# Fitting a minibinder to a MarR family regulator

The surface covered by this binder ran across the target's helices, over neighboring strands and onto a loop, mixing arginines and lysines with hydrophobic side chains. It belonged to a MarR family EPS-associated transcriptional regulator from unclassified Candidatus Omnitrophota.

Target sequence, possibly a single domain of the protein: MTEQPQKEETLFIFKELEANPNTTQRDLSIRLNISLGKTNYLLRELILKGFIKARNFTSNPGKLKKFHYLLTEEGLEEKFRLLQHFLLRKETEYNKLKQELEHSLNGKV

Starting minibinder, 75 residues long: SVEERLERLYRELLELAEEVIREYPSDRAAIEEFERRAGEMIAEAEAAGLDRDDLLSVGGTAWLAFIEALEKARQ

Modelled complex:
Amino acid sequence: MTEQPQKEETLFIFKELEANPNTTQRDLSIRLNISLGKTNYLLRELILKGFIKARNFTSNPGKLKKFHYLLTEEGLEEKFRLLQHFLLRKETEYNKLKQELEHSLNGKV
Amino acid sequence: SVEERLERLYRELLELAEEVIREYPSDRAAIEEFERRAGEMIAEAEAAGLDRDDLLSVGGTAWLAFIEALEKARQ
């Protein structure tokens, strides 16, 4: 429902796929601590938006296909936008805490 | 066996993918129809006793195979 948790999950997926293209949906589900169904949904959305693609590497006919996930150029650009978003958010949080600490220290004088 | 039932479902989902790609020239329409009909097949399989996590894995894999086939068909 909220867009902020989905942005965090998306950035995590991009980072994980960059580090390990062999990551499975089940691996992502466990590492994100979300359901397999939600992981399926997120991956489908990212594929449909063009941010990731899946490539089949199976050679056995009649068996379930195996896929690697790869970031597209558009996905890499979106990853940078997400990094900028979260960096700005962290900077804001840091400044708020710094201001609160400074206020407390001034009050002790 | 459970494995045989899941493999049969997977093959049926691949047959659906071929049918939908042929029947729907628009990518959006093909994706929507595949997801609708695949969802019905998955729901029927769950009602018939197959495990939800296994079905999510089979359905997810079939969806990826469908997207791959769709891309090839539209080249």

All structures and binding effects described here were computed, and none was measured.

The binder made most of its contacts through helix 3, with Tyr10 on helix 1 and Glu35 on helix 2 also reaching the target. Each candidate added one binder substitution to the baseline, meaning the best design so far, and was compared with it.

## The polar side chains of helix 3

With p.Asp53Tyr, predicted affinity for the target decreased sharply. The binder's Asp53 had only grazed the target's Arg26 and Leu36, and the tyrosine candidate could not be placed reliably on the target. A bulky, neutral ring may suit the arginine's surroundings less than a small acid does, but there were no dependable new contacts to inspect.

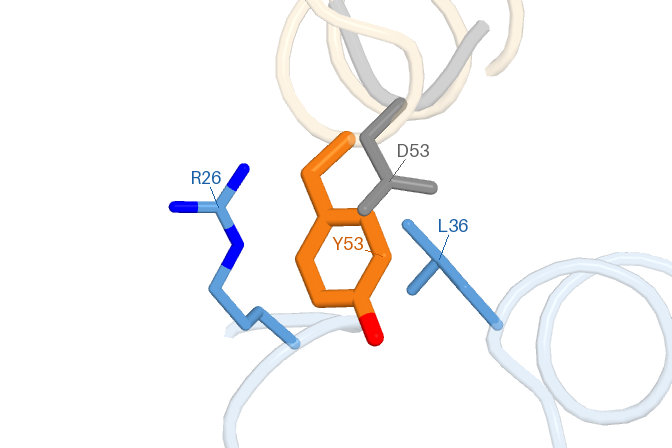
Close-up of p.Asp53Tyr, with the old side chain in gray, the new one in orange, and target residues Arg26 and Leu36 in blue. The close-ups each come from a single predicted structure, whose polar contacts are dashed; only those that persist from model to model count as bonds in the text.

The substitution p.Glu68Lys greatly destabilized the modelled complex. Glu68 on the binder had formed a salt bridge with the target's Lys65, and no convincing binding arrangement emerged with lysine in its place. Reversing the charge probably turned attraction into repulsion. The starting design remained the baseline.

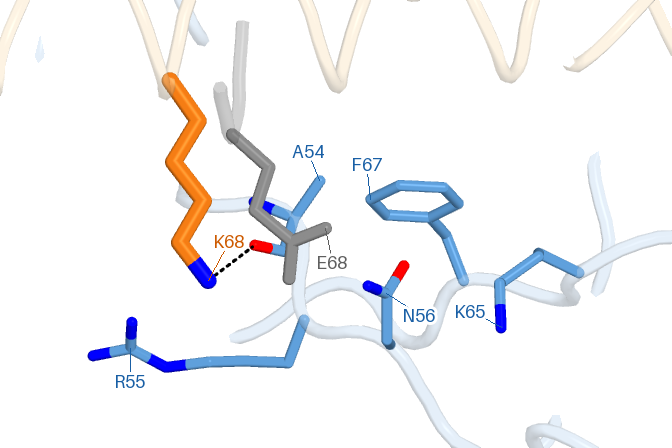
The p.Glu68Lys site with target residues Ala54, Arg55, Asn56, Lys65 and Phe67.

The p.Ser57Asp candidate was expected to bind the target more tightly than the baseline. The binder's Ser57 had hydrogen-bonded to the target's Arg26, whereas aspartate lay against that arginine and formed a salt bridge. Its binder neighbors joined in: Asp54 gained a salt bridge to the same arginine, and Asp53 gained a backbone hydrogen bond with it and contact with the target's Leu36. The added negative charge seemed to settle this whole stretch of helix, and Asp57 was carried forward.

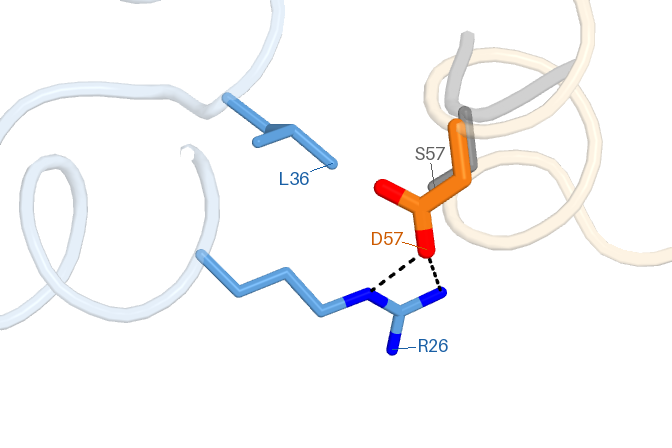
The p.Ser57Asp substitution beside the target's Arg26 and Leu36.

Set against the new baseline, p.Glu68Ile was a weaker predicted binder. Isoleucine touched the target's Phe67 but gave up the salt bridge to its Lys65. The binder's Tyr10 also lost its hydrogen bond to that lysine's backbone, and the binder's Leu64 lost contact with the target's Ala54. As with lysine here, removing the acid appeared costly, and a hydrophobic contact did not make up for it.

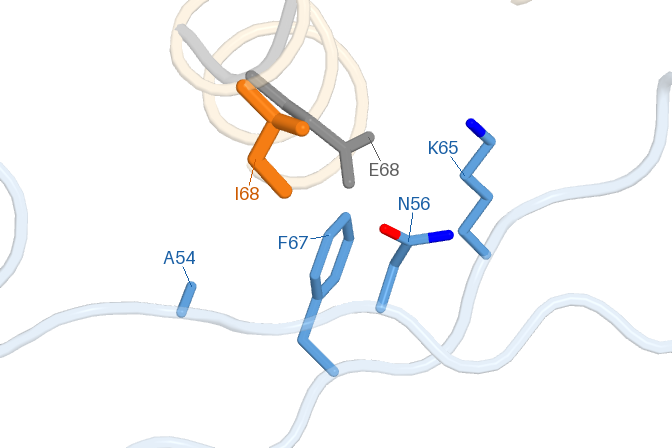
A view of p.Glu68Ile with target residues Ala54, Asn56, Lys65 and Phe67.

When p.Asp53Tyr was made in the Asp57 background, computed affinity fell steeply. Tyrosine kept both the backbone hydrogen bond with the target's Arg26 and the packing against its Leu36, so the contacts did not explain the drop. The loss of negative charge near the arginine would fit both tyrosine results. Asp53 stayed.

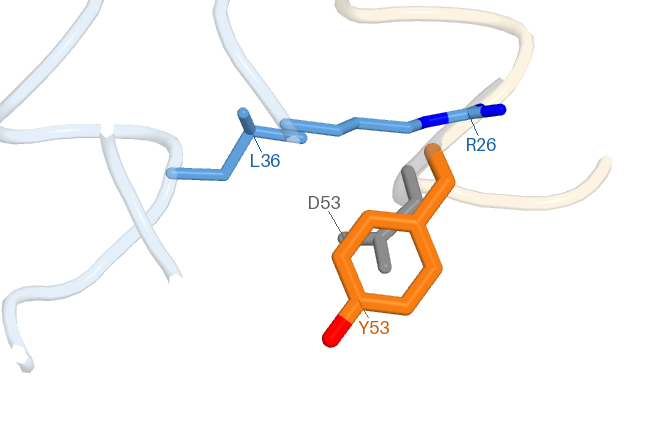
The p.Asp53Tyr site with the target's Arg26 and Leu36.

The p.Asp54Glu substitution left the predicted stability of the complex essentially unchanged. Either acid formed a salt bridge with the target's Arg26, suggesting that the pairing could absorb an extra methylene group. The baseline kept Asp54.

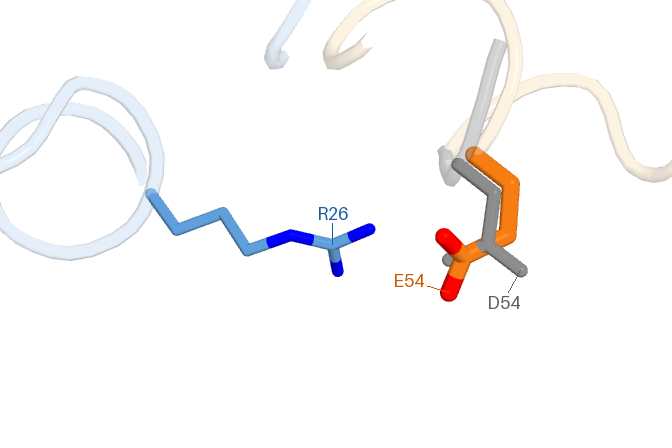
Close-up of p.Asp54Glu and the target's Arg26.

## The contacts from helices 1 and 2

The p.Glu35Tyr candidate was expected to bind far more weakly than the baseline. From binder helix 2, Glu35 had made a salt bridge with the target's Arg44, while the tyrosine version gave no trustworthy model of the complex. The large ring may have been hard to accommodate, and this result alone did not show that the bridge was needed.

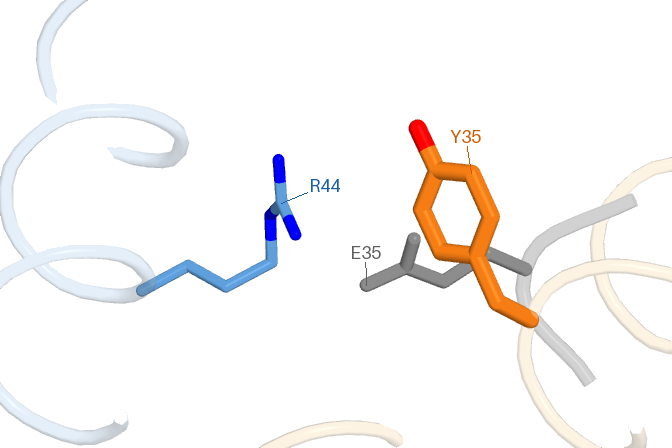
The p.Glu35Tyr substitution next to the target's Arg44.

Compared with the baseline, p.Tyr10Trp was modelled as a weaker binder. On binder helix 1, Tyr10 had rested against the target's Lys63 and Leu64 and hydrogen-bonded to the backbone of its Lys65. Tryptophan still packed against this target loop, at Leu64 and Lys65, but the hydrogen bond was gone. Tyrosine's hydroxyl probably offered something a larger ring could not replace, and Tyr10 was retained.

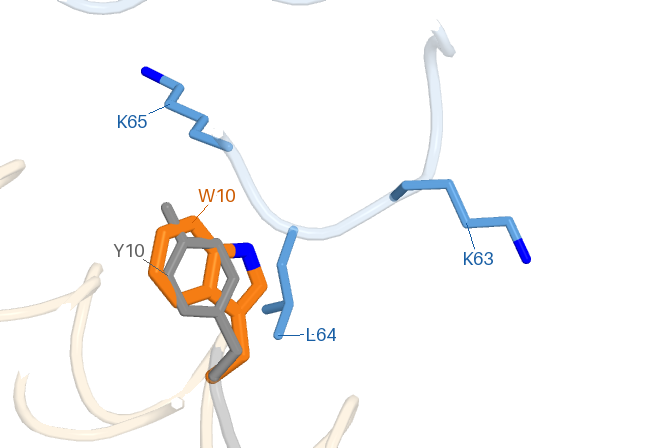
A view of p.Tyr10Trp with target residues Lys63, Leu64 and Lys65.

## The middle of helix 3

With p.Leu64His, predicted affinity decreased. The binder's Leu64 had nestled against the target's Ala54, Phe67 and Tyr69. Histidine kept those contacts and added a hydrogen bond to the tyrosine. This largely hydrophobic patch on the strands likely favored leucine, because taking a polar ring out of water can cost more than a new hydrogen bond repays.

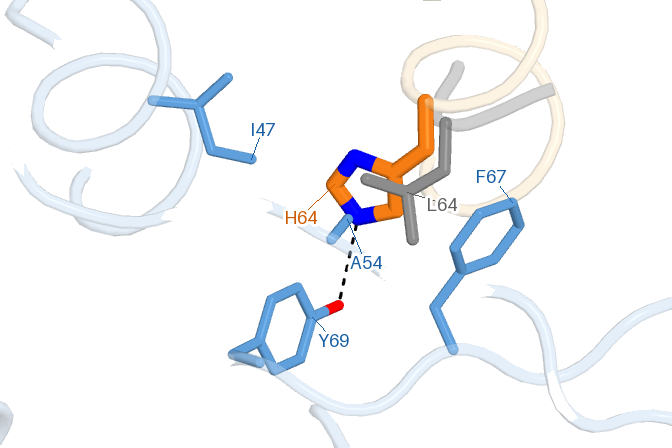
The p.Leu64His site among the target's Ile47, Ala54, Phe67 and Tyr69.

The substitution p.Gly60Phe stabilized the modelled complex. Lacking a side chain, the binder's Gly60 had scarcely reached the target's Gln25 and Asn40. Phenylalanine pressed against both, and against the target's Leu43, Arg44 and Tyr69, apparently filling unused space.

Nearby, the binder's Asp57 gained a hydrogen bond to the target's Gln25, while binder residues Leu56 and Val58 lost contact with the target's Gly37 and Leu64, respectively. Phe60 joined Asp57 in the baseline.

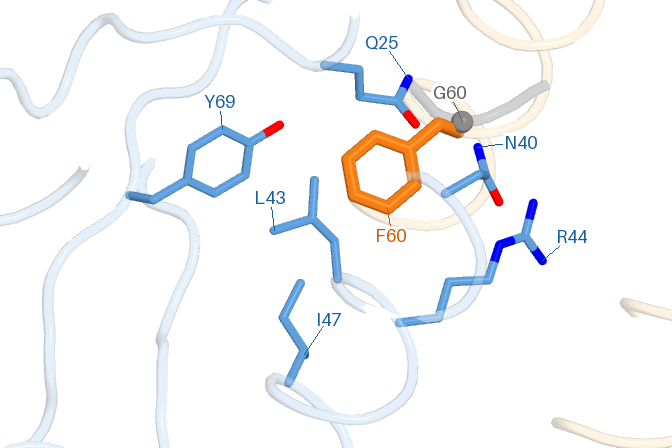
Close-up of p.Gly60Phe with target residues Gln25, Asn40, Leu43, Arg44, Ile47 and Tyr69.

The p.Thr61Lys candidate was expected to hold the target more weakly than this baseline. The binder's Thr61 had sat against the target's Leu64, Lys65 and Phe67. With lysine, the Lys65 contact disappeared and the binder shifted.

New contacts formed, including a salt bridge from binder Asp53 to target Arg26, but helix 1 lost ground. Its Glu7 no longer paired with the target's Lys63, and its Tyr10 lost both the contact with target Leu64 and the backbone hydrogen bond. A long, positive side chain may have fitted poorly beside the lysine-rich loop. Thr61 stayed.

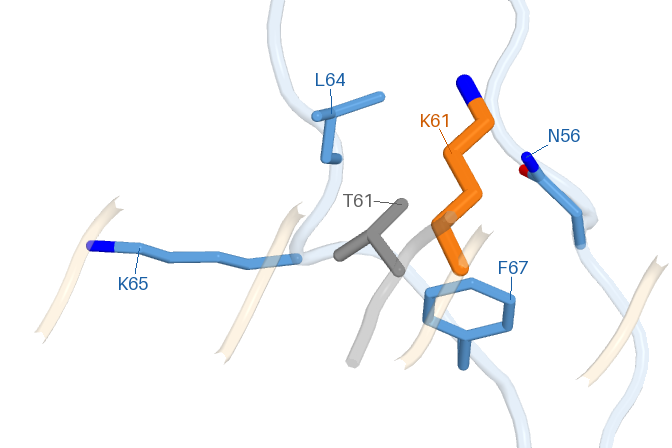
The p.Thr61Lys substitution with the target's Asn56, Leu64, Lys65 and Phe67.

## The glutamates around the rim

Set against the baseline, p.Glu35Asp was predicted to be a roughly equivalent binder. The shorter acid on helix 2 only brushed the target's Arg44 and no longer formed the salt bridge. That bridge therefore looked dispensable, and tyrosine's earlier penalty more likely reflected its bulk or the missing charge. Glu35 was kept.

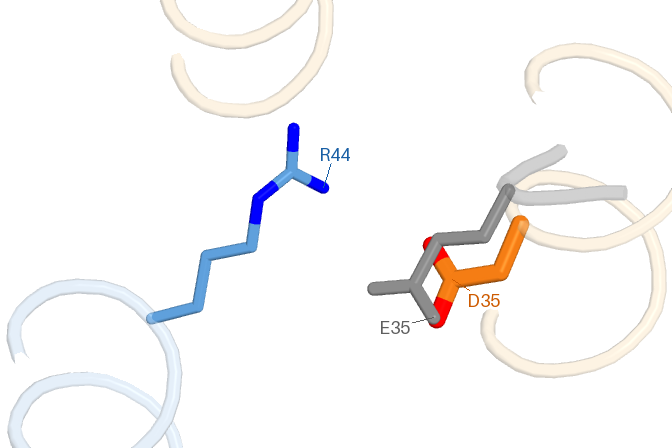
A view of p.Glu35Asp and the target's Arg44.

With p.Glu71Arg, computed affinity dropped markedly. Near the end of binder helix 3, Glu71 had made only glancing contact with the target's Lys53, and arginine found no lasting partner. Elsewhere, binder residues Glu7, Tyr10 and Asp57 lost their polar links to the target's Lys63, Lys65 backbone and Gln25, respectively. Local contacts explained little, but a charge reversal facing a positive surface could have unsettled the interface from a distance. The baseline was unchanged.

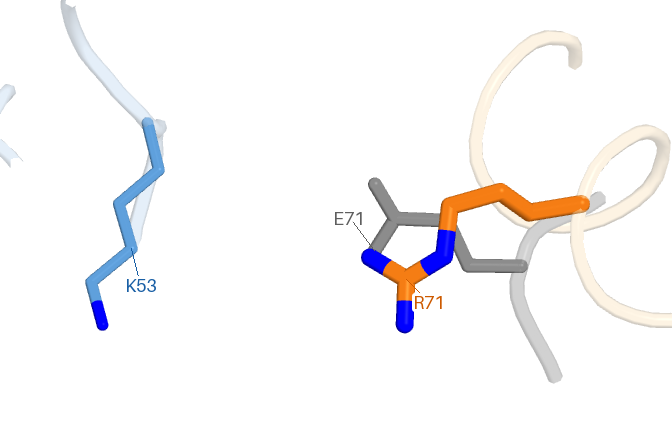
The p.Glu71Arg site with the target's Lys53.

The p.Glu7Thr substitution left the modelled complex about as stable as before. On binder helix 1, threonine gave up the salt bridge to the target's Lys63 and merely skimmed its Gly62, against which the binder's Arg11 now packed. Either the bridge was worth little or the new contact offset its loss. The substitution was not carried forward.

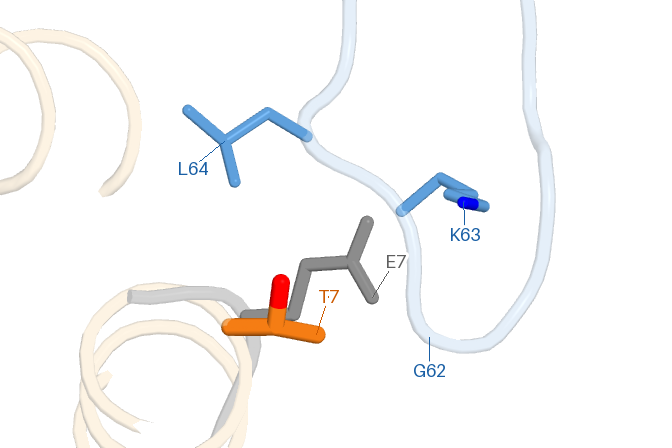
Close-up of p.Glu7Thr with target residues Gly62, Lys63 and Leu64.

## The space between the target's Gln25 and Tyr69

The p.Phe60Tyr candidate was expected to bind more tightly than the baseline. The ring still lay against the target's Gln25, Leu43, Arg44 and Tyr69, and the residue now hydrogen-bonded to Tyr69 as well. Contact with the target's Asn40 passed to the binder's Leu56, and the binder's Glu35 lost its salt bridge to target Arg44. Tyrosine seemed to suit this partly polar site by adding a hydroxyl while preserving most of the aromatic packing. Tyr60 entered the baseline.

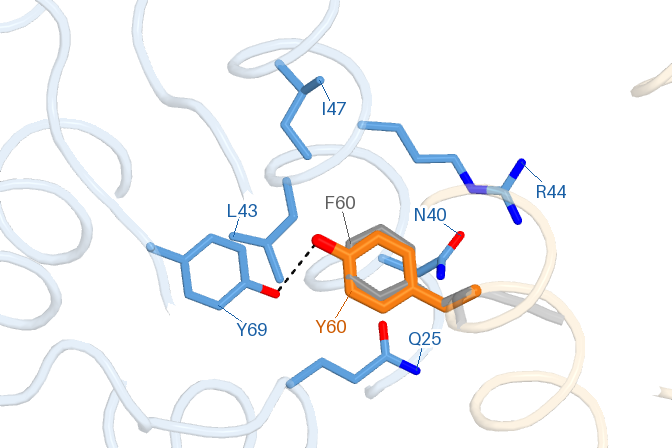
The p.Phe60Tyr substitution among target residues Gln25, Asn40, Leu43, Arg44, Ile47 and Tyr69.

Against that baseline, p.Tyr60Asn was a much weaker predicted binder. Asparagine hydrogen-bonded to the target's Gln25, Asn40 and Tyr69, but no longer packed against its Leu43, Arg44 or Tyr69. The binder's Glu35 regained its salt bridge, while Leu56 lost contact with target Asn40 and Asp57 lost its hydrogen bond to target Gln25. Polar contacts apparently could not stand in for a ring that filled the space, and Tyr60 stayed.

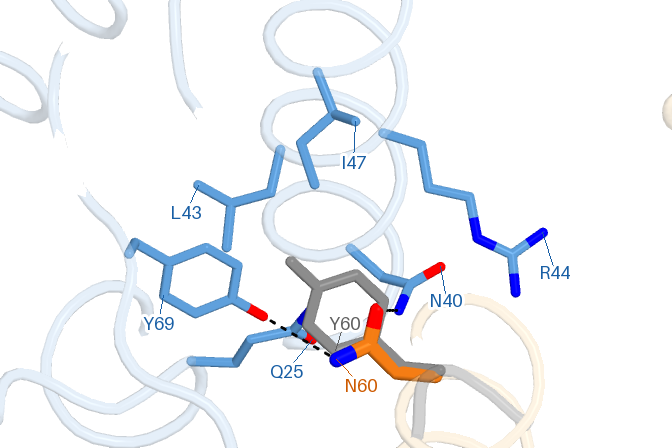
A view of p.Tyr60Asn with the target's Gln25, Asn40, Leu43, Arg44, Ile47 and Tyr69.

## The interface as a whole

The best design combined p.Ser57Asp and p.Gly60Tyr, and was predicted to bind far better than the starting design.

Final sequence: SVEERLERLYRELLELAEEVIREYPSDRAAIEEFERRAGEMIAEAEAAGLDRDDLLDVGYTAWLAFIEALEKARQ

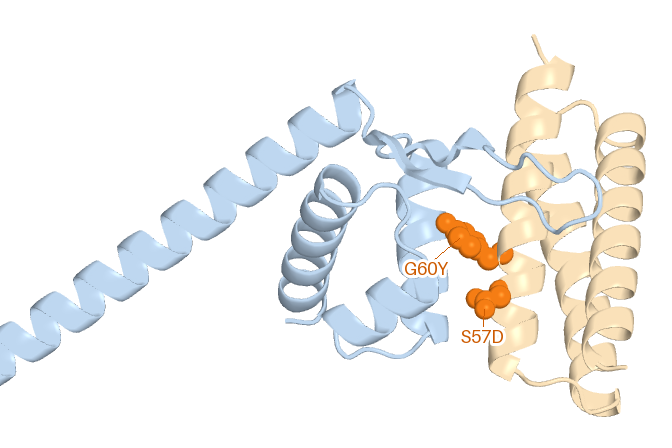
The final complex, with the target in pale blue, the binder in pale orange, and the side chains that differ from the start as orange spheres.

The predictions favored an aromatic ring at binder position 60, with tyrosine the best of those tried, and a cluster of acids at 53, 54 and 57 around the target's Arg26. They also favored a binder with hydrophobic Leu64 against the strands, compact Thr61 and hydrogen-bonding Tyr10 at the loop, and Glu68 paired with the target's Lys65. The binder's Ile31, Leu56 and Trp63 supplied further packing, though none was varied.

The models tolerated either acid at binder positions 35 and 54, and threonine at 7. They argued against positive charges at 61, 68 and 71, tyrosine at 35 or 53, isoleucine at 68 and tryptophan at 10. At positions 60 and 64, they favored keeping aromatic or hydrophobic packing, even when asparagine or histidine offered extra hydrogen bonds.